The target is a PilZ domain-containing protein from Shewanellaceae.

Target sequence: MPTTEKRRSTRIELDYLKVQLEWTDDNGLPRHQIVSCMDISQIGIRFECPFPFSLGSYVCITFNPGTDIAISVTGQVCRCATQALDTFHVALQINLEDAPQDFGEMN

Starting antibody Fv, numbered sequentially along each chain: VH: EVQLEQSGAELMKPGASVKISCKATGYTFNLVSAEWIKQRPGHSLEWIGEILLFDGKTYYNEKVKGKVTFTADASSNTAYMQLSSLTSEDSAVYYCARRDDDHIYWGQGTTLTVSS VL: DIELTQSPATLSVTPGDSVSLSCRASQSIYRVLHWYQQKSHESPRLLIKYATTLVSGIPSRFSGSGSGTDFTLSINSVETEDFGVYFCQQDFQLPYTFGGGTKLDIK

Co-folded model of the target and the binder:
Amino acid sequence: MPTTEKRRSTRIELDYLKVQLEWTDDNGLPRHQIVSCMDISQIGIRFECPFPFSLGSYVCITFNPGTDIAISVTGQVCRCATQALDTFHVALQINLEDAPQDFGEMN
Amino acid sequence: EVQLEQSGAELMKPGASVKISCKATGYTFNLVSAEWIKQRPGHSLEWIGEILLFDGKTYYNEKVKGKVTFTADASSNTAYMQLSSLTSEDSAVYYCARRDDDHIYWGQGTTLTVSS
Amino acid sequence: DIELTQSPATLSVTPGDSVSLSCRASQSIYRVLHWYQQKSHESPRLLIKYATTLVSGIPSRFSGSGSGTDFTLSINSVETEDFGVYFCQQDFQLPYTFGGGTKLDIK
């Protein structure tokens, strides 16, 4: 029986938490977008988007944007799954060495 | 509800500079950017650019390169747009807009008139 | 720059008529398109976000459809308060752009 690993003990579900994304698109143009963060763990962030991301893209994600406690991390897209017409769930893999010390306590 | 109040109308001479303000009140903690939009009589809306409030990064429409400068003051929840070297082409209504995930909020507009 | 083309430029109707306003993008913007109403001497008011989502407080006679390059704003049974100019706007790619507008006039 295959074991599906779910990181429930290390994952915080962040329904409707707003985050700012910044990245360079496939055409080399700068982009930014506010999206809803779905969950966050020590190694990954998942968000919902009205457009897809290319696997391997680097994305800067900022928590608590517009405040003096804003924290930014950079991740790499490791999954992009279609949920509905033009609705996508995107997963970023983050490098813990680049994350702020209190990243896992963002909620 | 978020409310945006812009500074009042300005009558300016060519060559001068003007600074337009946009103060946000209400539930402002979710606001992440301030955008500026120009509307000349008989023309459509033109996006001038924006400032991201958490780090102060700015994005300008290339058409206004060198004409505008954005700043923001987090302590007063006020965004600013400075227009320099004014010409009659700068006569317009200028709107600020601030967004969260669910809404975009618009100020009432600031009428700028540049006349010789 | 992504060009948004609205048609018709002017639409004259009698209250009670149902209408559809078109917005066409010069390249795919997925569903990252928003509809605004602007009445004389007022700032724009957001009606529809992300092509189809009705903004809270906007009457249900307004609806949006489309994705990719072709988008439609529909008003079922126009009321006298609906006359004004309607703009589409994309914030998919910098610089953000607006359509030229459709003026909805009383016949």
């Amino acid at each position: 029986m295959p074991t599906t690993e779910k990181r429930r003990s290390t994952r915080i579900e962040l329904d409707y938490l707003k985050v700012q994304l910044e990245w360079t698109d496939d055409n080399g143009l700068p982009r930014h977008q506010i999206v809803s963060c779905m969950d966050i763990s020590q190694i990954g962030i998942r968000f919902e988007c009205p457009f897809p991301f290319s696997l391997g893209s680097y994305v800067c994600i900022t928590f608590n944007p517009g405040t003096d406690i804003a924290i930014s991390v950079t991740g790499q897209v490791c999954r992009c799954a279609t949920q509905a017409l033009d609705t996508f769930h995107v997963a970023l893999q983050i490098n813990l060495e680049d994350a702020p010390q209190d990243f896992g306590e963002m909620n | 509800e978020v409310q945006l109040e812009q500074s009042g109308a300005e009558l300016m001479k060519p060559g001068a500079s003007v600074k337009i303000s946009c103060k946000a009140t209400g539930y402002t903690f979710n606001l992440v950017s301030a955008e500026w939009i120009k509307q000349r009589p008989g023309h459509s809306l033109e996006w001038i650019g924006e400032i991201l409030l958490f780090d102060g990064k700015t994005y300008y429409n290339e058409k206004v390169k060198g004409k505008v400068t954005f700043t923001a003051d987090a302590s007063s929840n006020t965004a600013y747009m400075q227009l320099s070297s004014l010409t009659s082409e700068d006569s317009a209504v200028y709107y600020c807009a601030r967004r969260d995930d669910d809404h975009i909020y618009w100020g009432q507009g600031t009428t700028l008139t540049v006349s010789s | 720059d992504i060009e948004l083309t609205q048609s018709p430029a002017t639409l004259s109707v009698t209250p009670g008529d149902s209408v559809s306003l078109s917005c066409r993008a010069s390249q795919s913007i997925y569903r990252v398109l928003h509809w605004y109403q602007q009445k004389s001497h007022e700032s724009p008011r957001l009606l529809i976000k992300y092509a189809t989502t009705l903004v809270s407080g906007i009457p249900s006679r307004f609806s949006g459809s489309g994705s990719g390059t072709d988008f439609t704003l529909s008003i079922n049974s126009v009321e006298t308060e609906d006359f004004g100019v309607y703009f589409c706007q994309q914030d998919f790619q910098l610089p953000y752009t607006f359509g030229g507008g459709t003026k909805l006039d009383i016949k």

All structures and effects on binding here were computed, reflecting a model's assessment of the interface rather than any measurement.

## Step 1: light-chain Y30→K

The light-chain Y30→K variant was expected to bind more weakly than the starting design. The tyrosine had rested against target F51, P52 and D86, whereas the variant could not be placed reliably. Lysine might have paired with the aspartate, but was probably a poor substitute for a ring beside phenylalanine and proline.

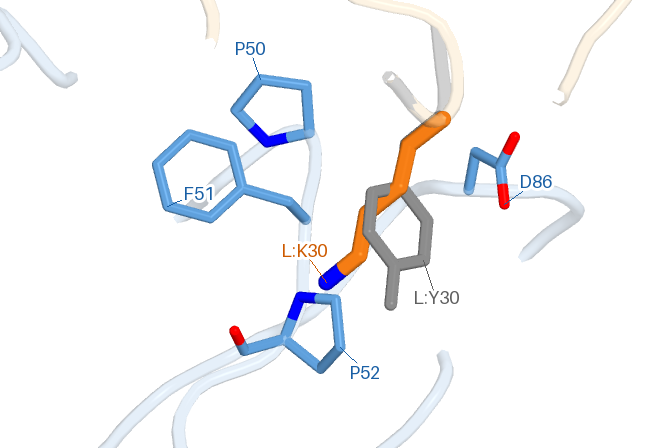
Light-chain Y30→K overlaid on the earlier pose, with the old side chain gray, the new one orange, and target P50, F51, P52 and D86 blue. Each close-up shows one of several predicted models, with close polar atoms joined by dashes; the description keeps to bonds found in a majority of the models.

## Step 2: light-chain R31→H

Light-chain R31→H left the starting design the better predicted binder. The arginine had lain against target P50 and D86, hydrogen-bonding to the D86 backbone and to T87. No convincing binding mode emerged with histidine, which may be too short to make both bonds.

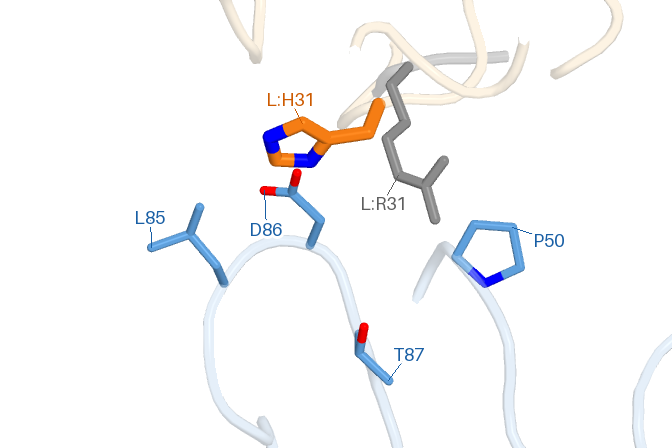
Light-chain R31→H beside target P50, D86 and T87.

## Step 3: heavy-chain V32→S

With heavy-chain V32→S, the modelled grip loosened. Valine had made nonpolar contact with target I34 and P65. The variant's position was uncertain, but a small, polar serine would presumably cover that greasy patch less well.

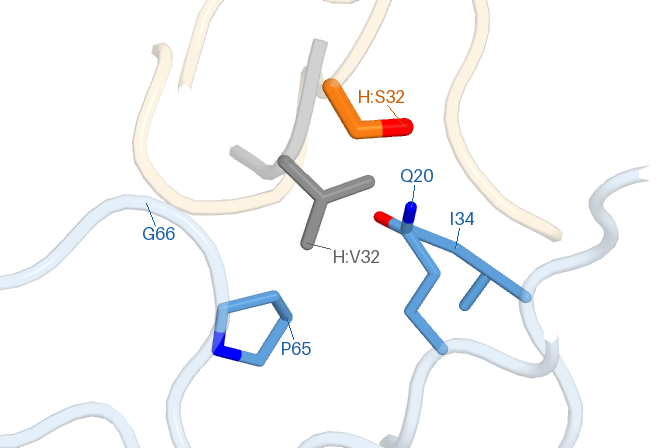
Heavy-chain V32→S near target I34 and P65.

## Step 4: light-chain Y30→L

Weaker binding than the starting design's was expected from light-chain Y30→L. The model gave no dependable picture of what replaced tyrosine's contacts with target F51, P52 and D86. Taken with the lysine result, this suggested that the site prefers a flat aromatic ring, or its hydroxyl, and that hydrophobicity alone is insufficient.

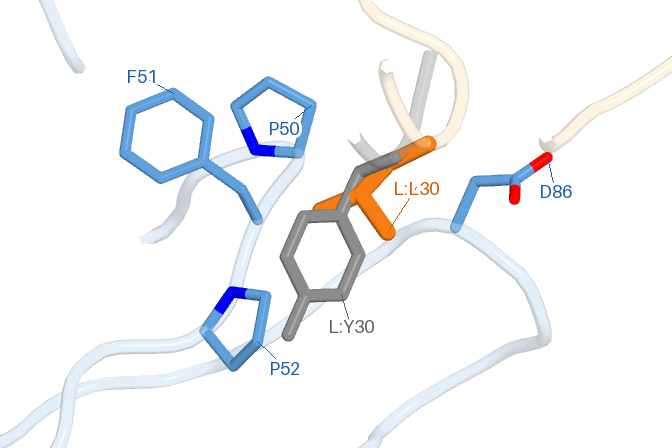
Light-chain Y30→L with target F51, P52 and D86.

## Step 5: light-chain Y96→T

The starting design was predicted to outperform the light-chain Y96→T variant. Tyrosine had hydrogen-bonded to target H32. Threonine also carries a hydroxyl, but probably too near the backbone to reach, although the variant's geometry was too uncertain to confirm that.

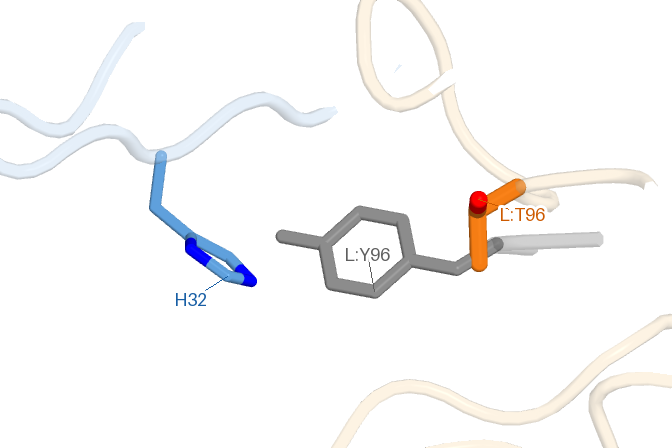
Light-chain Y96→T and target H32.

## Step 6: heavy-chain V32→W

Heavy-chain V32→W slackened the computed hold on the target and yielded no trustworthy pose. Tryptophan may be too bulky for the space valine occupied against target I34 and P65. Since serine had also lost ground, a modest nonpolar side chain seemed the best fit.

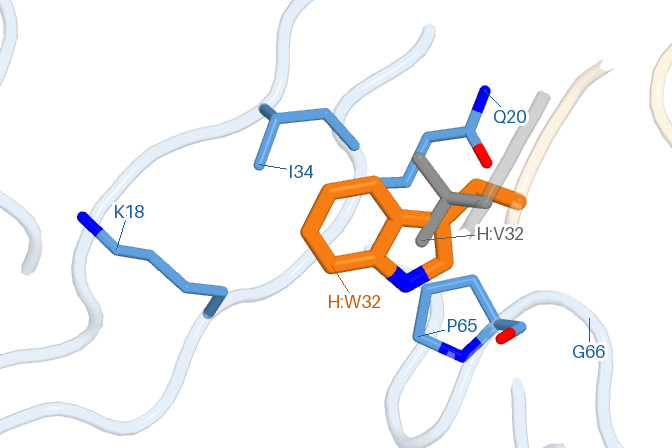
Heavy-chain V32→W among target K18, Q20, I34 and P65.

## Step 7: light-chain F92→D

The light-chain F92→D variant was expected to bind less tightly than the starting design. Phenylalanine had leaned on target R31 and F51, while its backbone hydrogen-bonded to that arginine. The model could not settle the variant's orientation; any attraction between aspartate and arginine apparently failed to repay the loss of the ring.

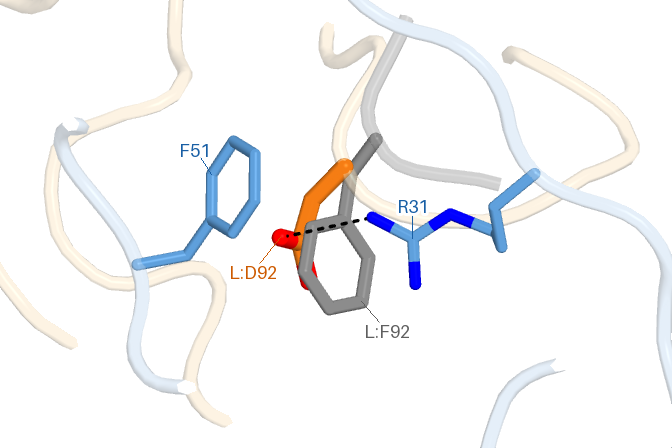
Light-chain F92→D beside target R31 and F51.

## Step 8: heavy-chain F54→N

With heavy-chain F54→N, the starting design was outperformed in predicted binding, and the variant became the current lead. Phenylalanine had pressed against target Q20, T62, P65 and A70. Asparagine only grazed Q20 and T62, and heavy-chain V32 lost its contact with target I34. Thinner contacts do not explain a gain, though this partly polar surface may prefer a polar neighbour.

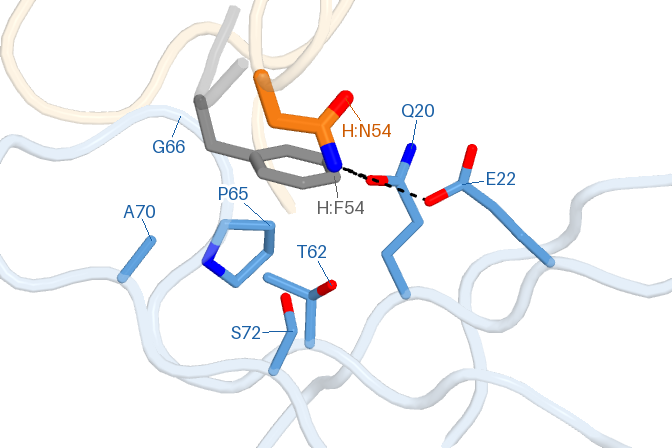
Heavy-chain F54→N with target Q20, T62, P65 and A70.

## Step 9: light-chain F92→T

The modelled grip loosened sharply when light-chain F92→T was made in the current lead. The ring that had met target R31 and F51 was gone, and no credible pose remained. Threonine is neutral, so the setbacks at this position pointed to lost aromatic packing more than to aspartate's charge.

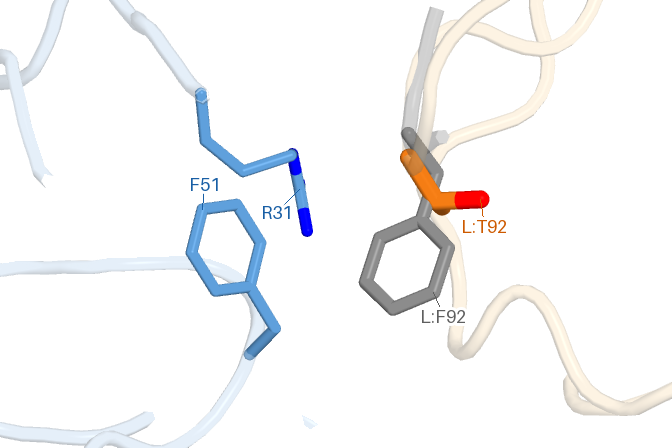
Light-chain F92→T beside target R31 and F51.

## Step 10: heavy-chain D55→N

The heavy-chain D55→N variant was expected to bind more tightly than the current lead, and the mutation was carried forward. Aspartate had sat close to target E22, putting negative charges side by side. Asparagine, similar in shape but neutral, hydrogen-bonded to that glutamate, plausibly turning a repulsion into an attraction.

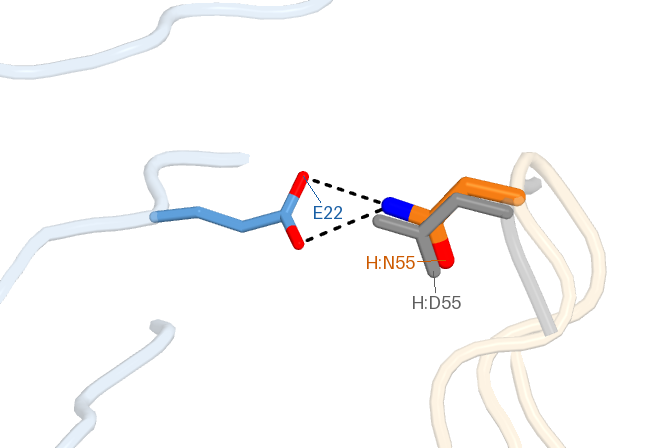
Heavy-chain D55→N and target E22.

## Step 11: heavy-chain Y59→F

Against heavy-chain Y59→F, the current lead remained the better predicted binder. Both rings lay against target P30 and H32, so the contacts left the loss unexplained. Tyrosine had hydrogen-bonded to target E22 in the starting design, but that bond was already absent from the current lead.

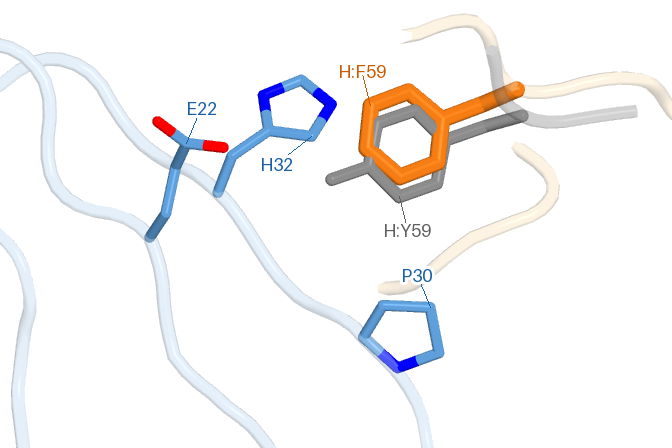
Heavy-chain Y59→F near target E22, P30 and H32.

## Step 12: heavy-chain E50→L

Heavy-chain E50→L weakened the computed hold. Leucine still touched target H32 but lacked glutamate's hydrogen bond to it, and heavy-chain Y59 lost contact with the same histidine. A new hydrogen bond from light-chain S67 to target D86 apparently did not compensate, suggesting that the histidine needs a polar partner here.

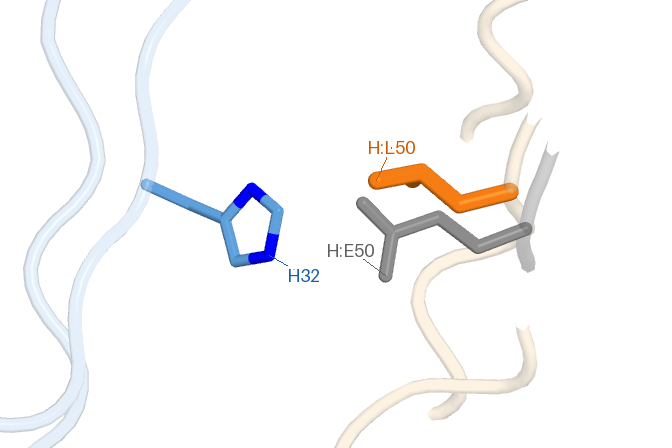
Heavy-chain E50→L and target H32.

## Step 13: heavy-chain N54→H

The heavy-chain N54→H variant was expected to bind about as tightly as the current lead, so asparagine stayed. It had only brushed target Q20, E22, T62 and G66, whereas histidine nestled against T62 and hydrogen-bonded to both T62 and E22. Meanwhile heavy-chain K57 lost its salt bridge to target E22, which may have cancelled the benefit.

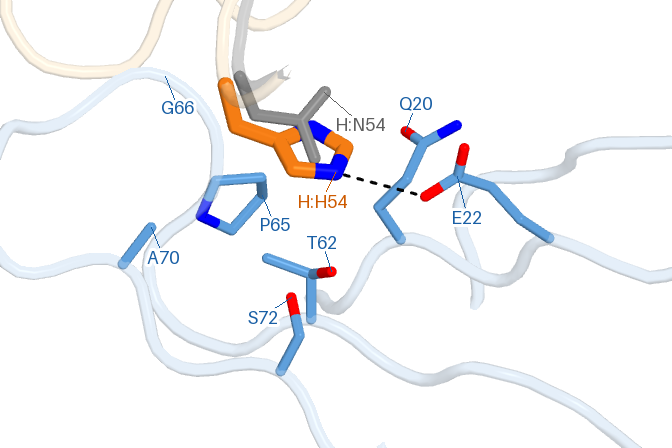
Heavy-chain N54→H among target Q20, E22, T62 and G66.

## Step 14: heavy-chain D101→V

With heavy-chain D101→V, the current lead was far outperformed in predicted binding, and the variant replaced it. Aspartate had contacted only target K18, without forming a salt bridge. Valine kept that contact and added target I34 and P65, while heavy-chain D102 gained a salt bridge to target K18. The mutation probably helped both by covering the nonpolar patch and by letting the neighbouring acid pair with the lysine.

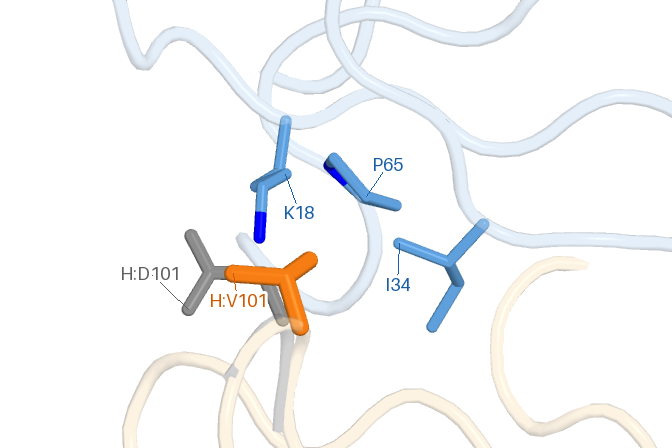
Heavy-chain D101→V with target K18, I34 and P65.

## Step 15: heavy-chain V101→T

With heavy-chain V101→T, the modelled grip neither tightened nor loosened appreciably, and valine was retained. Threonine met target K18, I34 and P65 just as valine had. Their shared branched shape and lack of charge seemed to matter more than strict hydrophobicity.

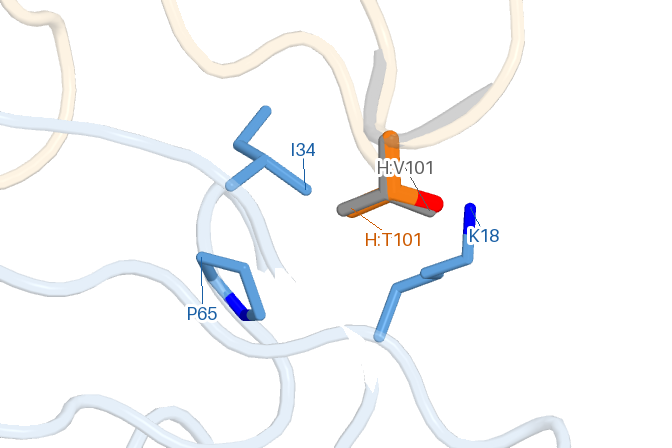
Heavy-chain V101→T with target K18, I34 and P65.

## The resulting design

The best design carried heavy-chain F54→N, D55→N and D101→V with an unchanged light chain. It was predicted to bind far better than the starting design, through a confidently modelled interface.

Final sequence: VH: EVQLEQSGAELMKPGASVKISCKATGYTFNLVSAEWIKQRPGHSLEWIGEILLNNGKTYYNEKVKGKVTFTADASSNTAYMQLSSLTSEDSAVYYCARRDVDHIYWGQGTTLTVSS VL: DIELTQSPATLSVTPGDSVSLSCRASQSIYRVLHWYQQKSHESPRLLIKYATTLVSGIPSRFSGSGSGTDFTLSINSVETEDFGVYFCQQDFQLPYTFGGGTKLDIK

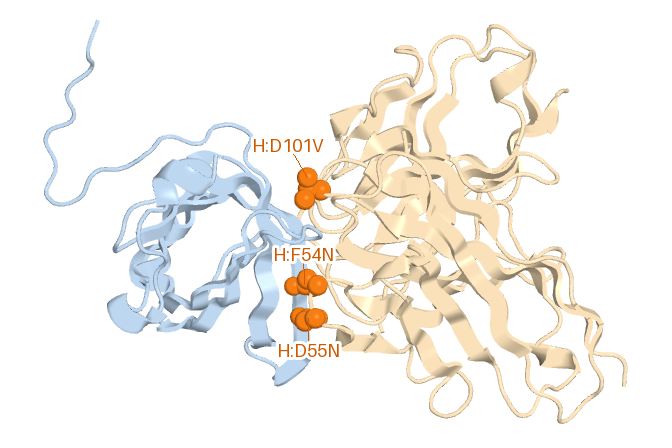
The whole final complex, with the target pale blue, the binder pale orange and the side chains that differ from the start as orange spheres.

## What this target wants

The predictions favored keeping aromatic light-chain Y30 and F92 against target F51, and the long, hydrogen-bonding light-chain R31 beside target D86 and T87. Around target H32, they favored hydrogen bonds from heavy-chain E50 and light-chain Y96, with tyrosine at heavy-chain 59.

Near target E22, they preferred neutral polar residues: asparagine or histidine at heavy-chain 54 and asparagine at 55, with heavy-chain K57 supplying a salt bridge in the final design. Against target K18, I34 and P65, they preferred compact branched side chains, namely valine at heavy-chain 32 and valine or threonine at 101, with heavy-chain D102 pairing with the lysine.

They argued against aspartate at heavy-chain 55 or 101, phenylalanine at 54, and serine or tryptophan at 32. Giving up the light-chain rings at 30, 92 or 96 weakened predicted binding every time it was tried.